Client: The target is a CspA family cold shock protein from Mucilaginibacter.

Its sequence is: MATSQNQKAYVTDMERDLTFFGSVKSLTEHNGILTICMSEAAVYEYSSSNYLYQEVEISFSRPKSVIHIEEA

The starting antibody Fv is: VH: QVQLVQSGAEVKKPGASVKVSCKASGYTSTSRYMNWVRQAPRQGLEWMGMINLYSDNTRYAQKFKDRVTMTRDTSTSTVYMELSSLRSEDTAVYYCARLEFLPPGARAFDYWGQGTLVTVSS VL: DIVMTQTPLSLSVTPGQPASISCRSSESLVNFNGKNSLYWYLHKPGQPPQLLIYLASNRYSGVPDRFSGSGSGTDFTLKISRVEAEDVGVYYCMQSKQFPFTFGGGTKVEIK

This is the structural model for those sequences.
Amino acid sequence: MATSQNQKAYVTDMERDLTFFGSVKSLTEHNGILTICMSEAAVYEYSSSNYLYQEVEISFSRPKSVIHIEEA
Amino acid sequence: QVQLVQSGAEVKKPGASVKVSCKASGYTSTSRYMNWVRQAPRQGLEWMGMINLYSDNTRYAQKFKDRVTMTRDTSTSTVYMELSSLRSEDTAVYYCARLEFLPPGARAFDYWGQGTLVTVSS
Amino acid sequence: DIVMTQTPLSLSVTPGQPASISCRSSESLVNFNGKNSLYWYLHKPGQPPQLLIYLASNRYSGVPDRFSGSGSGTDFTLKISRVEAEDVGVYYCMQSKQFPFTFGGGTKVEIK
């Protein structure tokens, strides 16, 4: 499954307590696992809102059940 | 409808420990962040810490870090807060409160338990 | 720690009249998403606290429209356009921008 590309979004991994903010280059789902590729992603500790670091590009696969996505 | 039901009032002596429970009912299978907030007599609200119900990771306010432990039992949908080395100033009503995601990306306490009075007296 | 300062400490209000409560933070509450991480709670006698306003200005589900929040950065206001008997209690602002989460000292609202 593919959805919006190149759209800025907040992607929160609730299990790791991280929020990624950046451009979504790809978003696919297979068997309940989301694979997300983002560029220029600012990374925050979700619960505190503390800025942690920035990634030029990041890709990760996580269970859909722990991911919350909010378009900017 | 989500309800948070806490264990009953407790009377403790200085130096003892107390373990307060918070049971979710009507809860979906979706995990959340559970927080503990207390209110001493004639005082305001004070955040003590939280437990991430997705991972069991905890974060404690520095004031309580050495004396508080938060745990959960997934089989009973119950979260526990244990406070040790009790002092008279720990006399307070202790609340569990759920931290929830609200659009657009808010982090608010949307549901609270009824509160548990803990009295510490010699 | 972010210090939250509320004024006044108490209000005695004639029914039907407006009320205004101020909350000031020692640091900006603007979060990474540009929103103010500021919340208002009402603690009615004999009940647990309840959420009224989230992100400074948004009413939580079921909250009457006579409640409104405003402000940004470090200066925030809760207004009740017409105070009713059911509005009696202690109002708290809270920030969840950073740990530890902190509350204002509270504002007691009562009917005279």
């Amino acid at each position: 499954m593919a959805t919006s590309q190149n759209q800025k979004a907040y992607v929160t991994d609730m299990e790791r307590d991280l929020t990624f903010f950046g451009s979504v280059k790809s978003l696919t789902e297979h068997n309940g696992i989301l694979t997300i590729c983002m560029s220029e992603a600012a990374v925050y500790e979700y619960s505190s809102s503390n800025y942690l670091y920035q990634e030029v590009e990041i890709s990760f696969s996580r269970p859909k059940s722990v991911i919350h996505i909010e378009e900017a | 409808q989500v309800q948070l039901v806490q264990s009953g009032a407790e009377v403790k002596k200085p130096g003892a420990s107390v373990k307060v429970s918070c049971k979710a009912s009507g809860y979906t299978s979706t995990s959340r962040y559970m927080n503990w907030v207390r209110q001493a007599p004639r005082q305001g609200l004070e955040w003590m810490g939280m437990i991430n119900l997705y991972s069991d990771n905890t974060r404690y306010a520095q004031k309580f870090k050495d004396r508080v432990t938060m745990t959960r039992d997934t089989s009973t949908s119950t979260v526990y807060m244990e406070l040790s080395s009790l002092r008279s100033e720990d006399t307070a009503v202790y609340y569990c409160a759920r931290l929830e995601f609200l659009p657009p990306g808010a982090r608010a306490f949307d549901y609270w338990g009824q509160g548990t009075l803990v009295t510490v007296s010699s | 720690d972010i210090v939250m300062t509320q004024t006044p400490l108490s209000l005695s209000v004639t029914p039907g009249q407006p009320a205004s409560i101020s909350c000031r933070s020692s640091e900006s509450l603007v979060n990474f998403n540009g929103k103010n991480s500021l919340y208002w709670y009402l603690h009615k006698p004999g009940q647990p606290p309840q959420l009224l306003i989230y992100l400074a200005s948004n009413r939580y589900s079921g909250v009457p429209d006579r409640f409104s929040g405003s402000g940004s950065g470090t200066d925030f206001t809760l207004k009740i356009s017409r105070v009713e008997a059911e509005d009696v209690g202690v109002y708290y602002c809270m920030q969840s921008k950073q740990f530890p989460f902190t509350f204002g000292g509270g504002t007691k609202v009562e009917i005279k």

Consultant: All the structures and changes in binding here are computed predictions, not measurements.

Client: With the heavy chain (HC) and light chain (LC) each numbered sequentially, the first round is HC R32P, in CDR-H1. What happens?

Consultant: Predicted binding is greatly improved. The arginine has no stable contact, whereas proline rests against target M14 and Y46. A compact, nonpolar ring probably suits those side chains better than a long, charged one. HC Y33 also gains contact with target S47, and HC P104 with target Y10, although HC Y33, G105 and R107 lose hydrogen bonds. The substitution is carried forward.

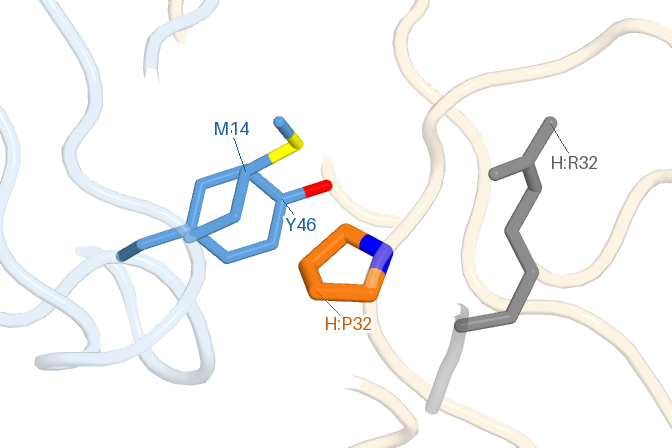
HC R32P beside target M14 and Y46, with the old side chain gray, the new one orange and target residues blue. Dashes in these pictures mark polar contacts in a single prediction; a bond that most other predictions lack is treated as absent in the text.

Client: What about HC P32L at the same position?

Consultant: It is predicted to bind worse than the best design so far. Leucine still meets target M14 but loses Y46, while HC R107 regains its hydrogen bond to target S49. Nonpolar character alone seems insufficient, and proline's shape or rigidity may matter. HC P32 stays.

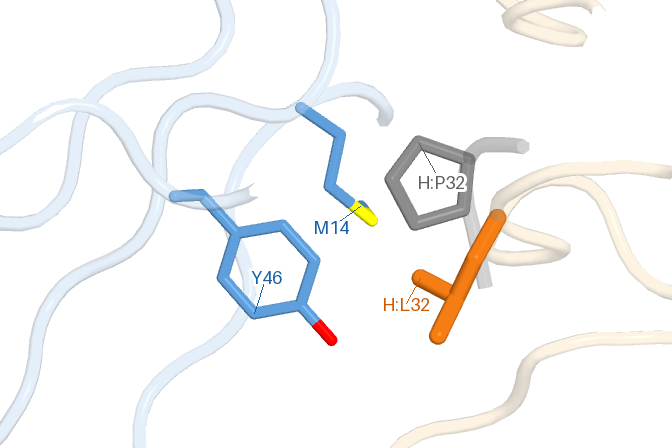
HC P32L with target M14 and Y46.

Client: How does HC R107F, in CDR-H3, fare?

Consultant: Predicted binding is essentially unchanged. Arginine lies against target Y46 and hydrogen bonds to its backbone. The phenylalanine side chain cannot make that bond and leans on target S47 instead. The exchange appears roughly even and is not adopted.

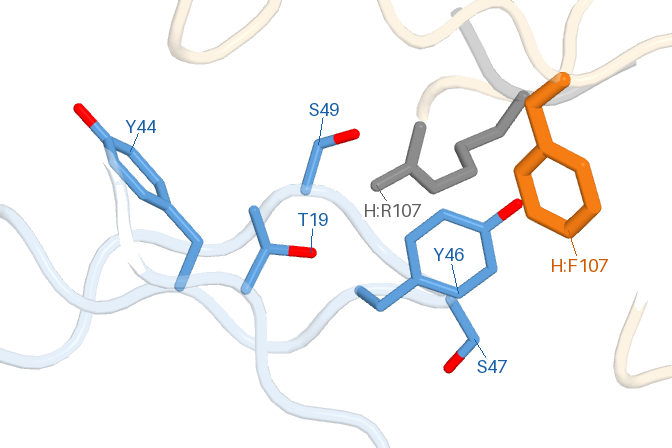
HC R107F with target T19, Y44, Y46, S47 and S49.

Client: And HC R107G?

Consultant: That variant is superior by the score and becomes the best design so far. Glycine gives up arginine's interactions with target Y46 and makes no lasting ones of its own, so the contacts do not explain the gain. A more flexible loop is one possibility.

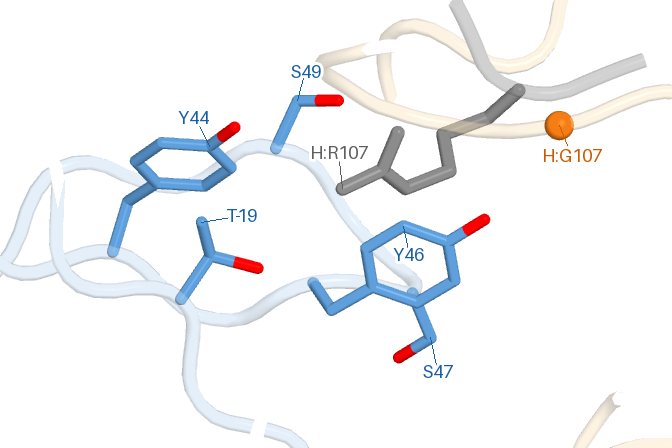
HC R107G with target T19, Y44, Y46, S47 and S49.

Client: What does HC Y54R do in CDR-H2?

Consultant: Predicted binding is sharply reduced. Tyrosine lies across target M14, E15 and V66, but the arginine variant cannot be placed reliably on the target, so its contacts are unknown. A positive charge near target E15 might look attractive, yet the aromatic ring seems more valuable. HC Y54 is retained.

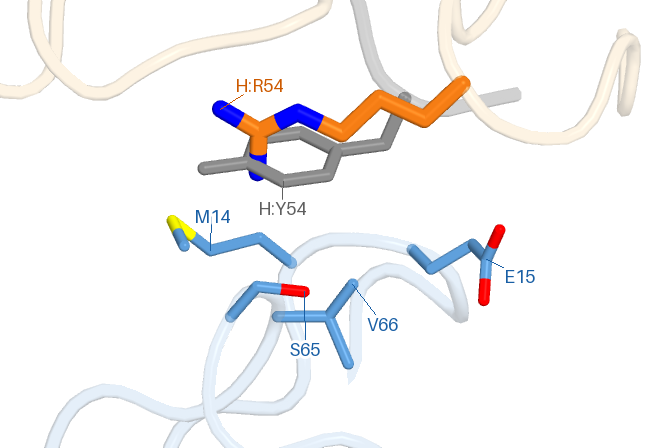
HC Y54R with target M14, E15, S65 and V66.

Client: How does HC L102S, in CDR-H3, compare?

Consultant: It is inferior by the score, so leucine stays. Both side chains only graze target Y46, and the contacts offer no clear explanation. Leucine may help shape the loop in a way that small, polar serine cannot.

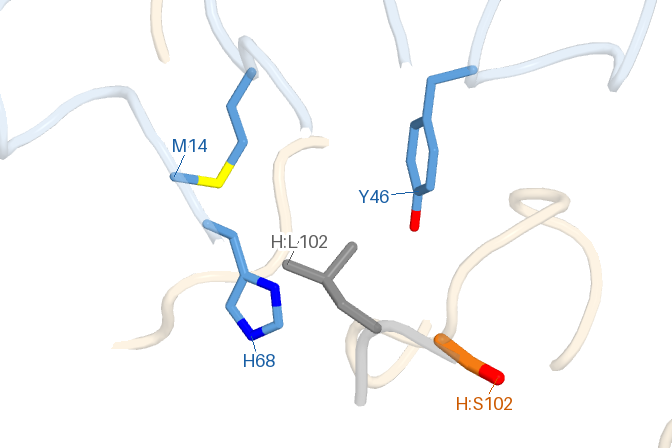
HC L102S with target M14, Y46 and H68.

Client: The next round is HC Y33D, in CDR-H1. What is the result?

Consultant: It is predicted to bind far worse. Tyrosine hydrogen bonds to target D17 and fits against both D17 and S47. Aspartate loses those interactions and puts a negative charge near the negative D17, which probably repels it. A new hydrogen bond from the HC A106 backbone to target E70 does not compensate, and tyrosine is kept.

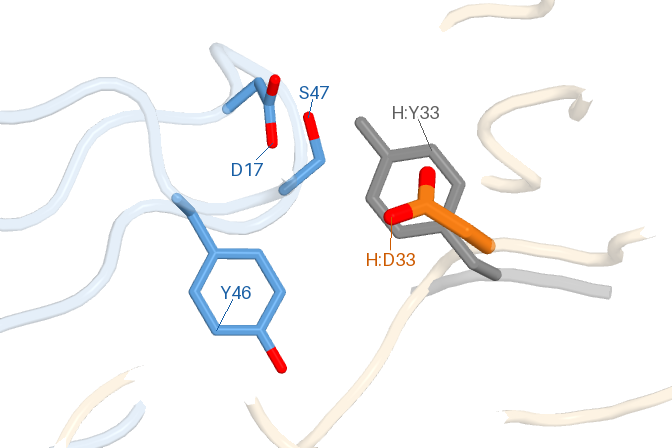
HC Y33D with target D17, Y46 and S47.

Client: What follows from HC P104G, in CDR-H3?

Consultant: Predicted binding is improved, making this the best design so far. Proline's contact with target Y10 gives way to a hydrogen bond between the glycine backbone and target E70. Proline restricts the backbone and lacks an amide hydrogen, so replacing it plausibly allows that bond. Elsewhere, HC Y33 regains its bond to the backbone of target M14, and HC M50 and L99 settle against target S47.

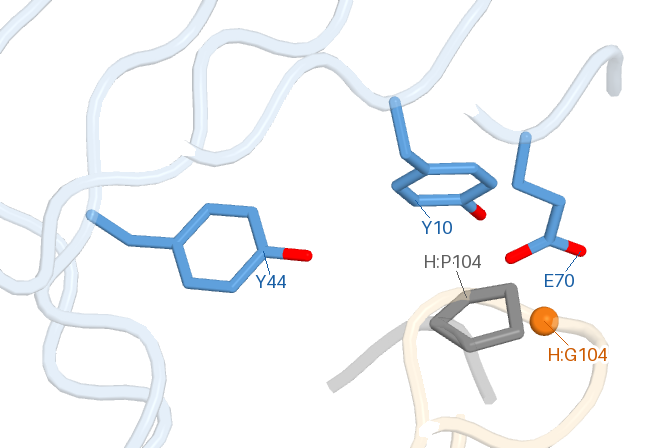
HC P104G with target Y10, Y44 and E70.

Client: What about the pair HC P32R + F101S?

Consultant: It is far inferior by the score, and neither substitution is kept. Beforehand, HC P32 touches target M14, while HC F101 in CDR-H3 nestles among target T12, M14, Y46 and H68. Afterward, the predicted arrangement is too uncertain to read. Losing both rings probably strips much of the nonpolar cover from this patch, though their separate costs cannot be assigned.

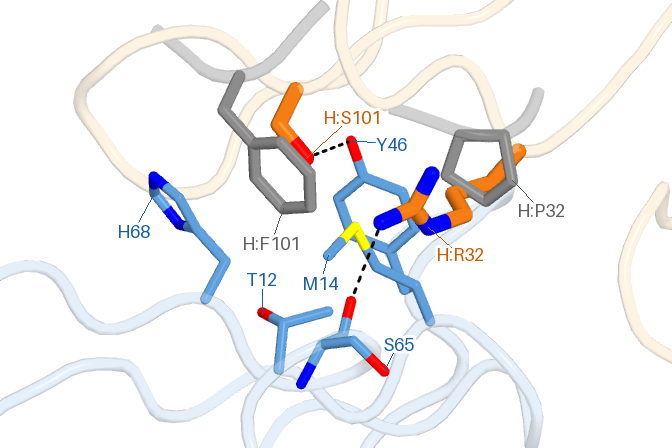
HC P32R + F101S with target T12, M14, Y46, S65 and H68.

Client: And the pair HC G104K + G107R?

Consultant: This variant is predicted to bind better, and both substitutions are carried forward. The backbone at HC 104 keeps its hydrogen bond to target E70 and adds one to Y10. Where glycine only brushes target Y46, HC R107 lies against it and hydrogen bonds to target S49 and the backbones of Y46 and S47. HC P32 also regains target Y46. Against that, HC Y33 and A106 lose their bonds to target M14 and Y46 respectively, and HC L99 leaves target S47.

Neither substitution can take the credit alone. Since removing this arginine helps in an earlier round, its value may depend on the rest of the loop.

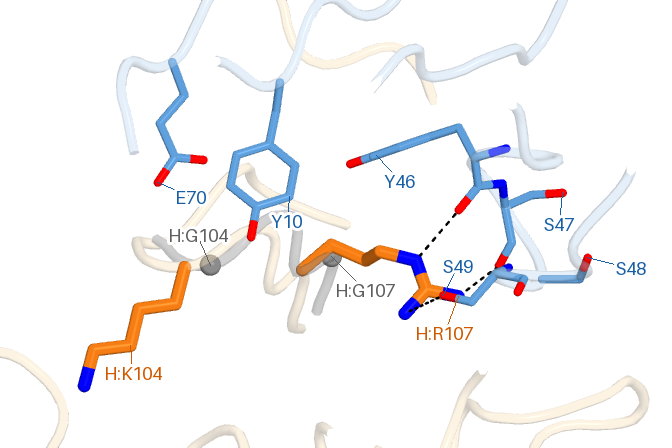
HC G104K + G107R with target Y10, Y46, S47, S48, S49 and E70.

Client: How does HC P32R + G105R turn out?

Consultant: Predicted binding is greatly reduced, so the pair is set aside. HC R32 reaches target M14 but not Y46. In CDR-H3, HC R105 lies against target Y10 and E70 but lacks glycine's backbone bond to E70, and HC K104 loses its bond to Y10. Meanwhile, HC Y54 gains a bond to the backbone of target S65, and LC F32 shifts from target Y51 to Y10 and S49. The first round suggests that losing proline is costly, but the effect of HC G105R is not isolated.

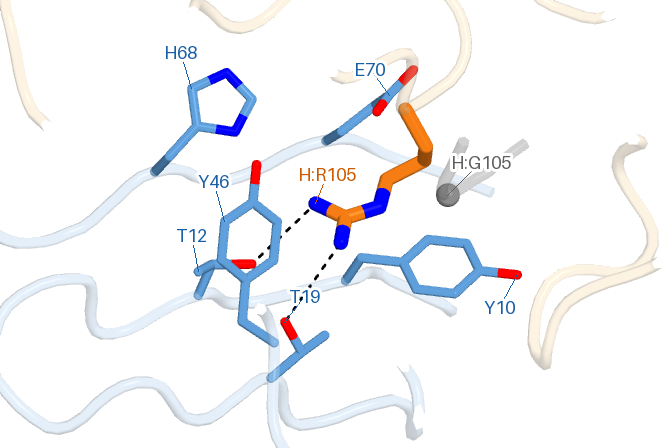
HC G105R with target Y10, T12, T19, Y46, H68 and E70.

Client: What is the outcome for HC S31N + L102F?

Consultant: It is predicted to bind worse and is not adopted. In CDR-H1, serine's marginal contact with target M14 is replaced by an asparagine hydrogen bond to target Y46. HC 102 remains at the fringe of target E70 with either side chain. HC T30 gains contact with target M14, while HC M50 loses target S47. Either substitution could be responsible, and an added hydrogen bond evidently does not guarantee a gain.

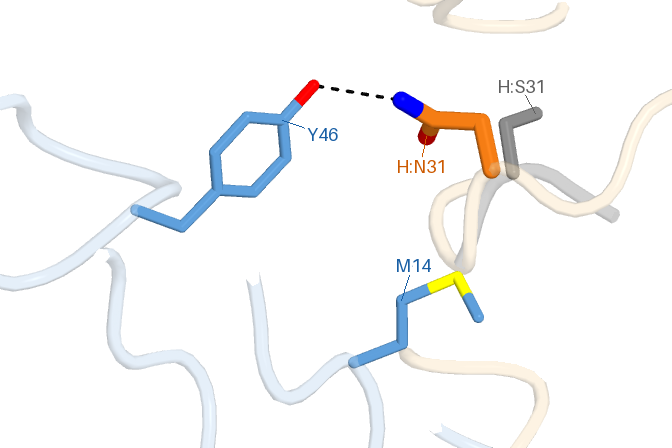
HC S31N with target M14 and Y46.

Client: What about HC L102Y by itself?

Consultant: It is far inferior to the best design so far by the score. Leucine and tyrosine both scarcely reach target E70, so direct contacts do not account for this. Together with the serine and phenylalanine variants, it suggests that the loop prefers a medium-sized aliphatic side chain here. Leucine remains.

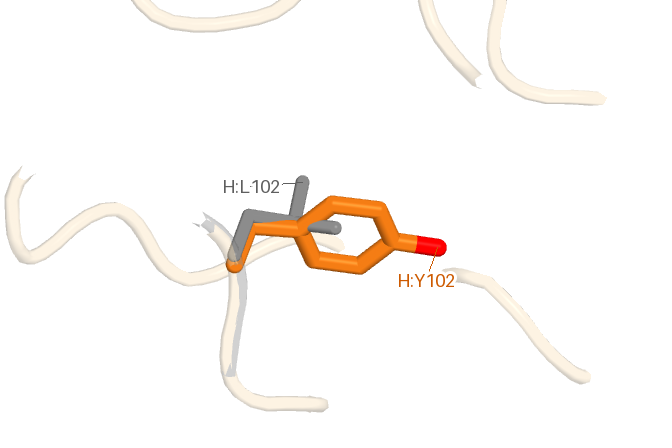
HC L102Y, with no target residue near enough to be drawn.

Client: How does HC Y54R fare on the current design?

Consultant: It is again predicted to bind far worse, and tyrosine stays. This time the contacts can be read: arginine keeps target M14 and E15 but loses V66, and it forms no salt bridge with E15. HC L99 gains contact with target Y46. Tyrosine's broad ring probably covers the nonpolar surface of target M14 and V66 better.

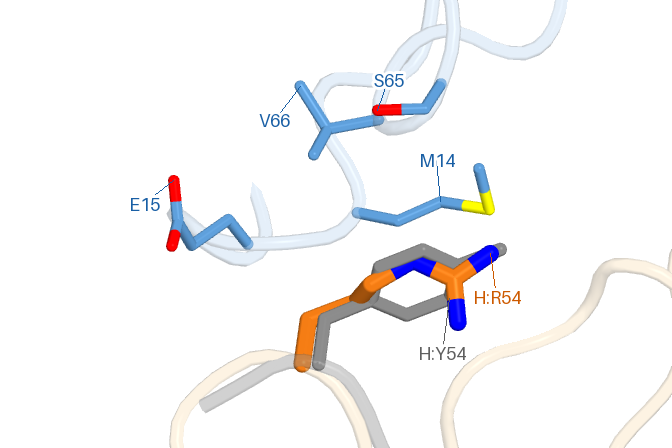
HC Y54R beside target M14, E15, S65 and V66.

Client: What happens with HC S55D + K104P?

Consultant: Predicted binding is steeply reduced, and neither is kept. HC S55, in CDR-H2, sits at the edge of target E15, and the HC K104 backbone bonds to target Y10 and E70. The variant has no dependable placement on the target. Aspartate might repel E15 and proline might disrupt the backbone bonds, but both explanations are conjecture.

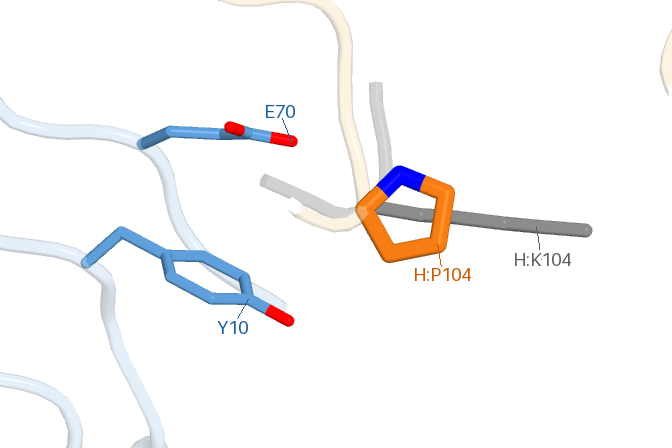
HC K104P with target Y10 and E70, the variant overlaid on the earlier design's structure.

Client: And HC P103Y, in CDR-H3?

Consultant: It is predicted to bind much worse, so proline is retained. Both residues make only glancing contact with target E70, but HC R107 loses its hydrogen bond to the backbone of target S47. Proline may hold the loop in a shape that positions its neighbors.

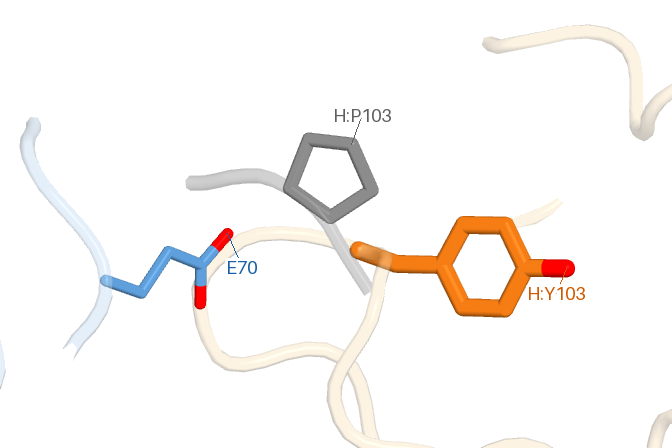
HC P103Y with target E70.

Client: Which design is best overall?

Consultant: The one from the HC G104K + G107R round. It is predicted to bind far better than the start, with a confidently modelled interface. Because HC 107 returns to arginine, its net substitutions are HC R32P + P104K.

Its sequence is: VH: QVQLVQSGAEVKKPGASVKVSCKASGYTSTSPYMNWVRQAPRQGLEWMGMINLYSDNTRYAQKFKDRVTMTRDTSTSTVYMELSSLRSEDTAVYYCARLEFLPKGARAFDYWGQGTLVTVSS VL: DIVMTQTPLSLSVTPGQPASISCRSSESLVNFNGKNSLYWYLHKPGQPPQLLIYLASNRYSGVPDRFSGSGSGTDFTLKISRVEAEDVGVYYCMQSKQFPFTFGGGTKVEIK

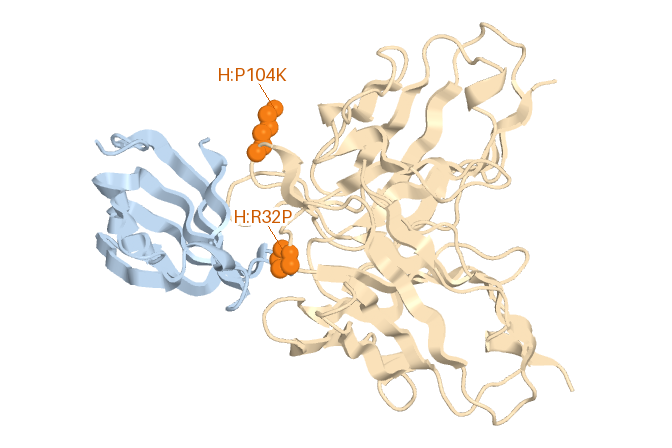
The whole final complex, with the target pale blue, the binder pale orange and the side chains that differ from the start as orange spheres.

Client: What does this target want from a binder?

Consultant: The predictions favor rings around target M14 and Y46: a compact proline at HC 32, an aromatic HC F101 that also reaches target T12 and H68, and HC Y54 spanning target M14, E15 and V66. Polar anchors accompany them, with HC Y33 bonding to target D17, HC N52 bonding to the backbone of target M14, and HC R59 forming a salt bridge with target E45. HC M50 meets target S47, LC F99 meets target S47 and S48, and LC F32 covers target A42, Y44 and Y51. No round varies HC M50, N52, R59 or the LC, so their preferences are untested.

In CDR-H3, the predictions favor backbone hydrogen bonds from HC K104 and G105 to target E70, and from HC K104 to target Y10, with HC L102 and P103 preserved despite their slight contact. HC R107 bonds to target Y46, S47 and S49, although that position accepts other residues in an earlier design.

They disfavor arginine or leucine at HC 32, aspartate facing target D17, arginine at HC 54, proline at HC 104, serine at HC 102, and tyrosine at HC 102 or 103.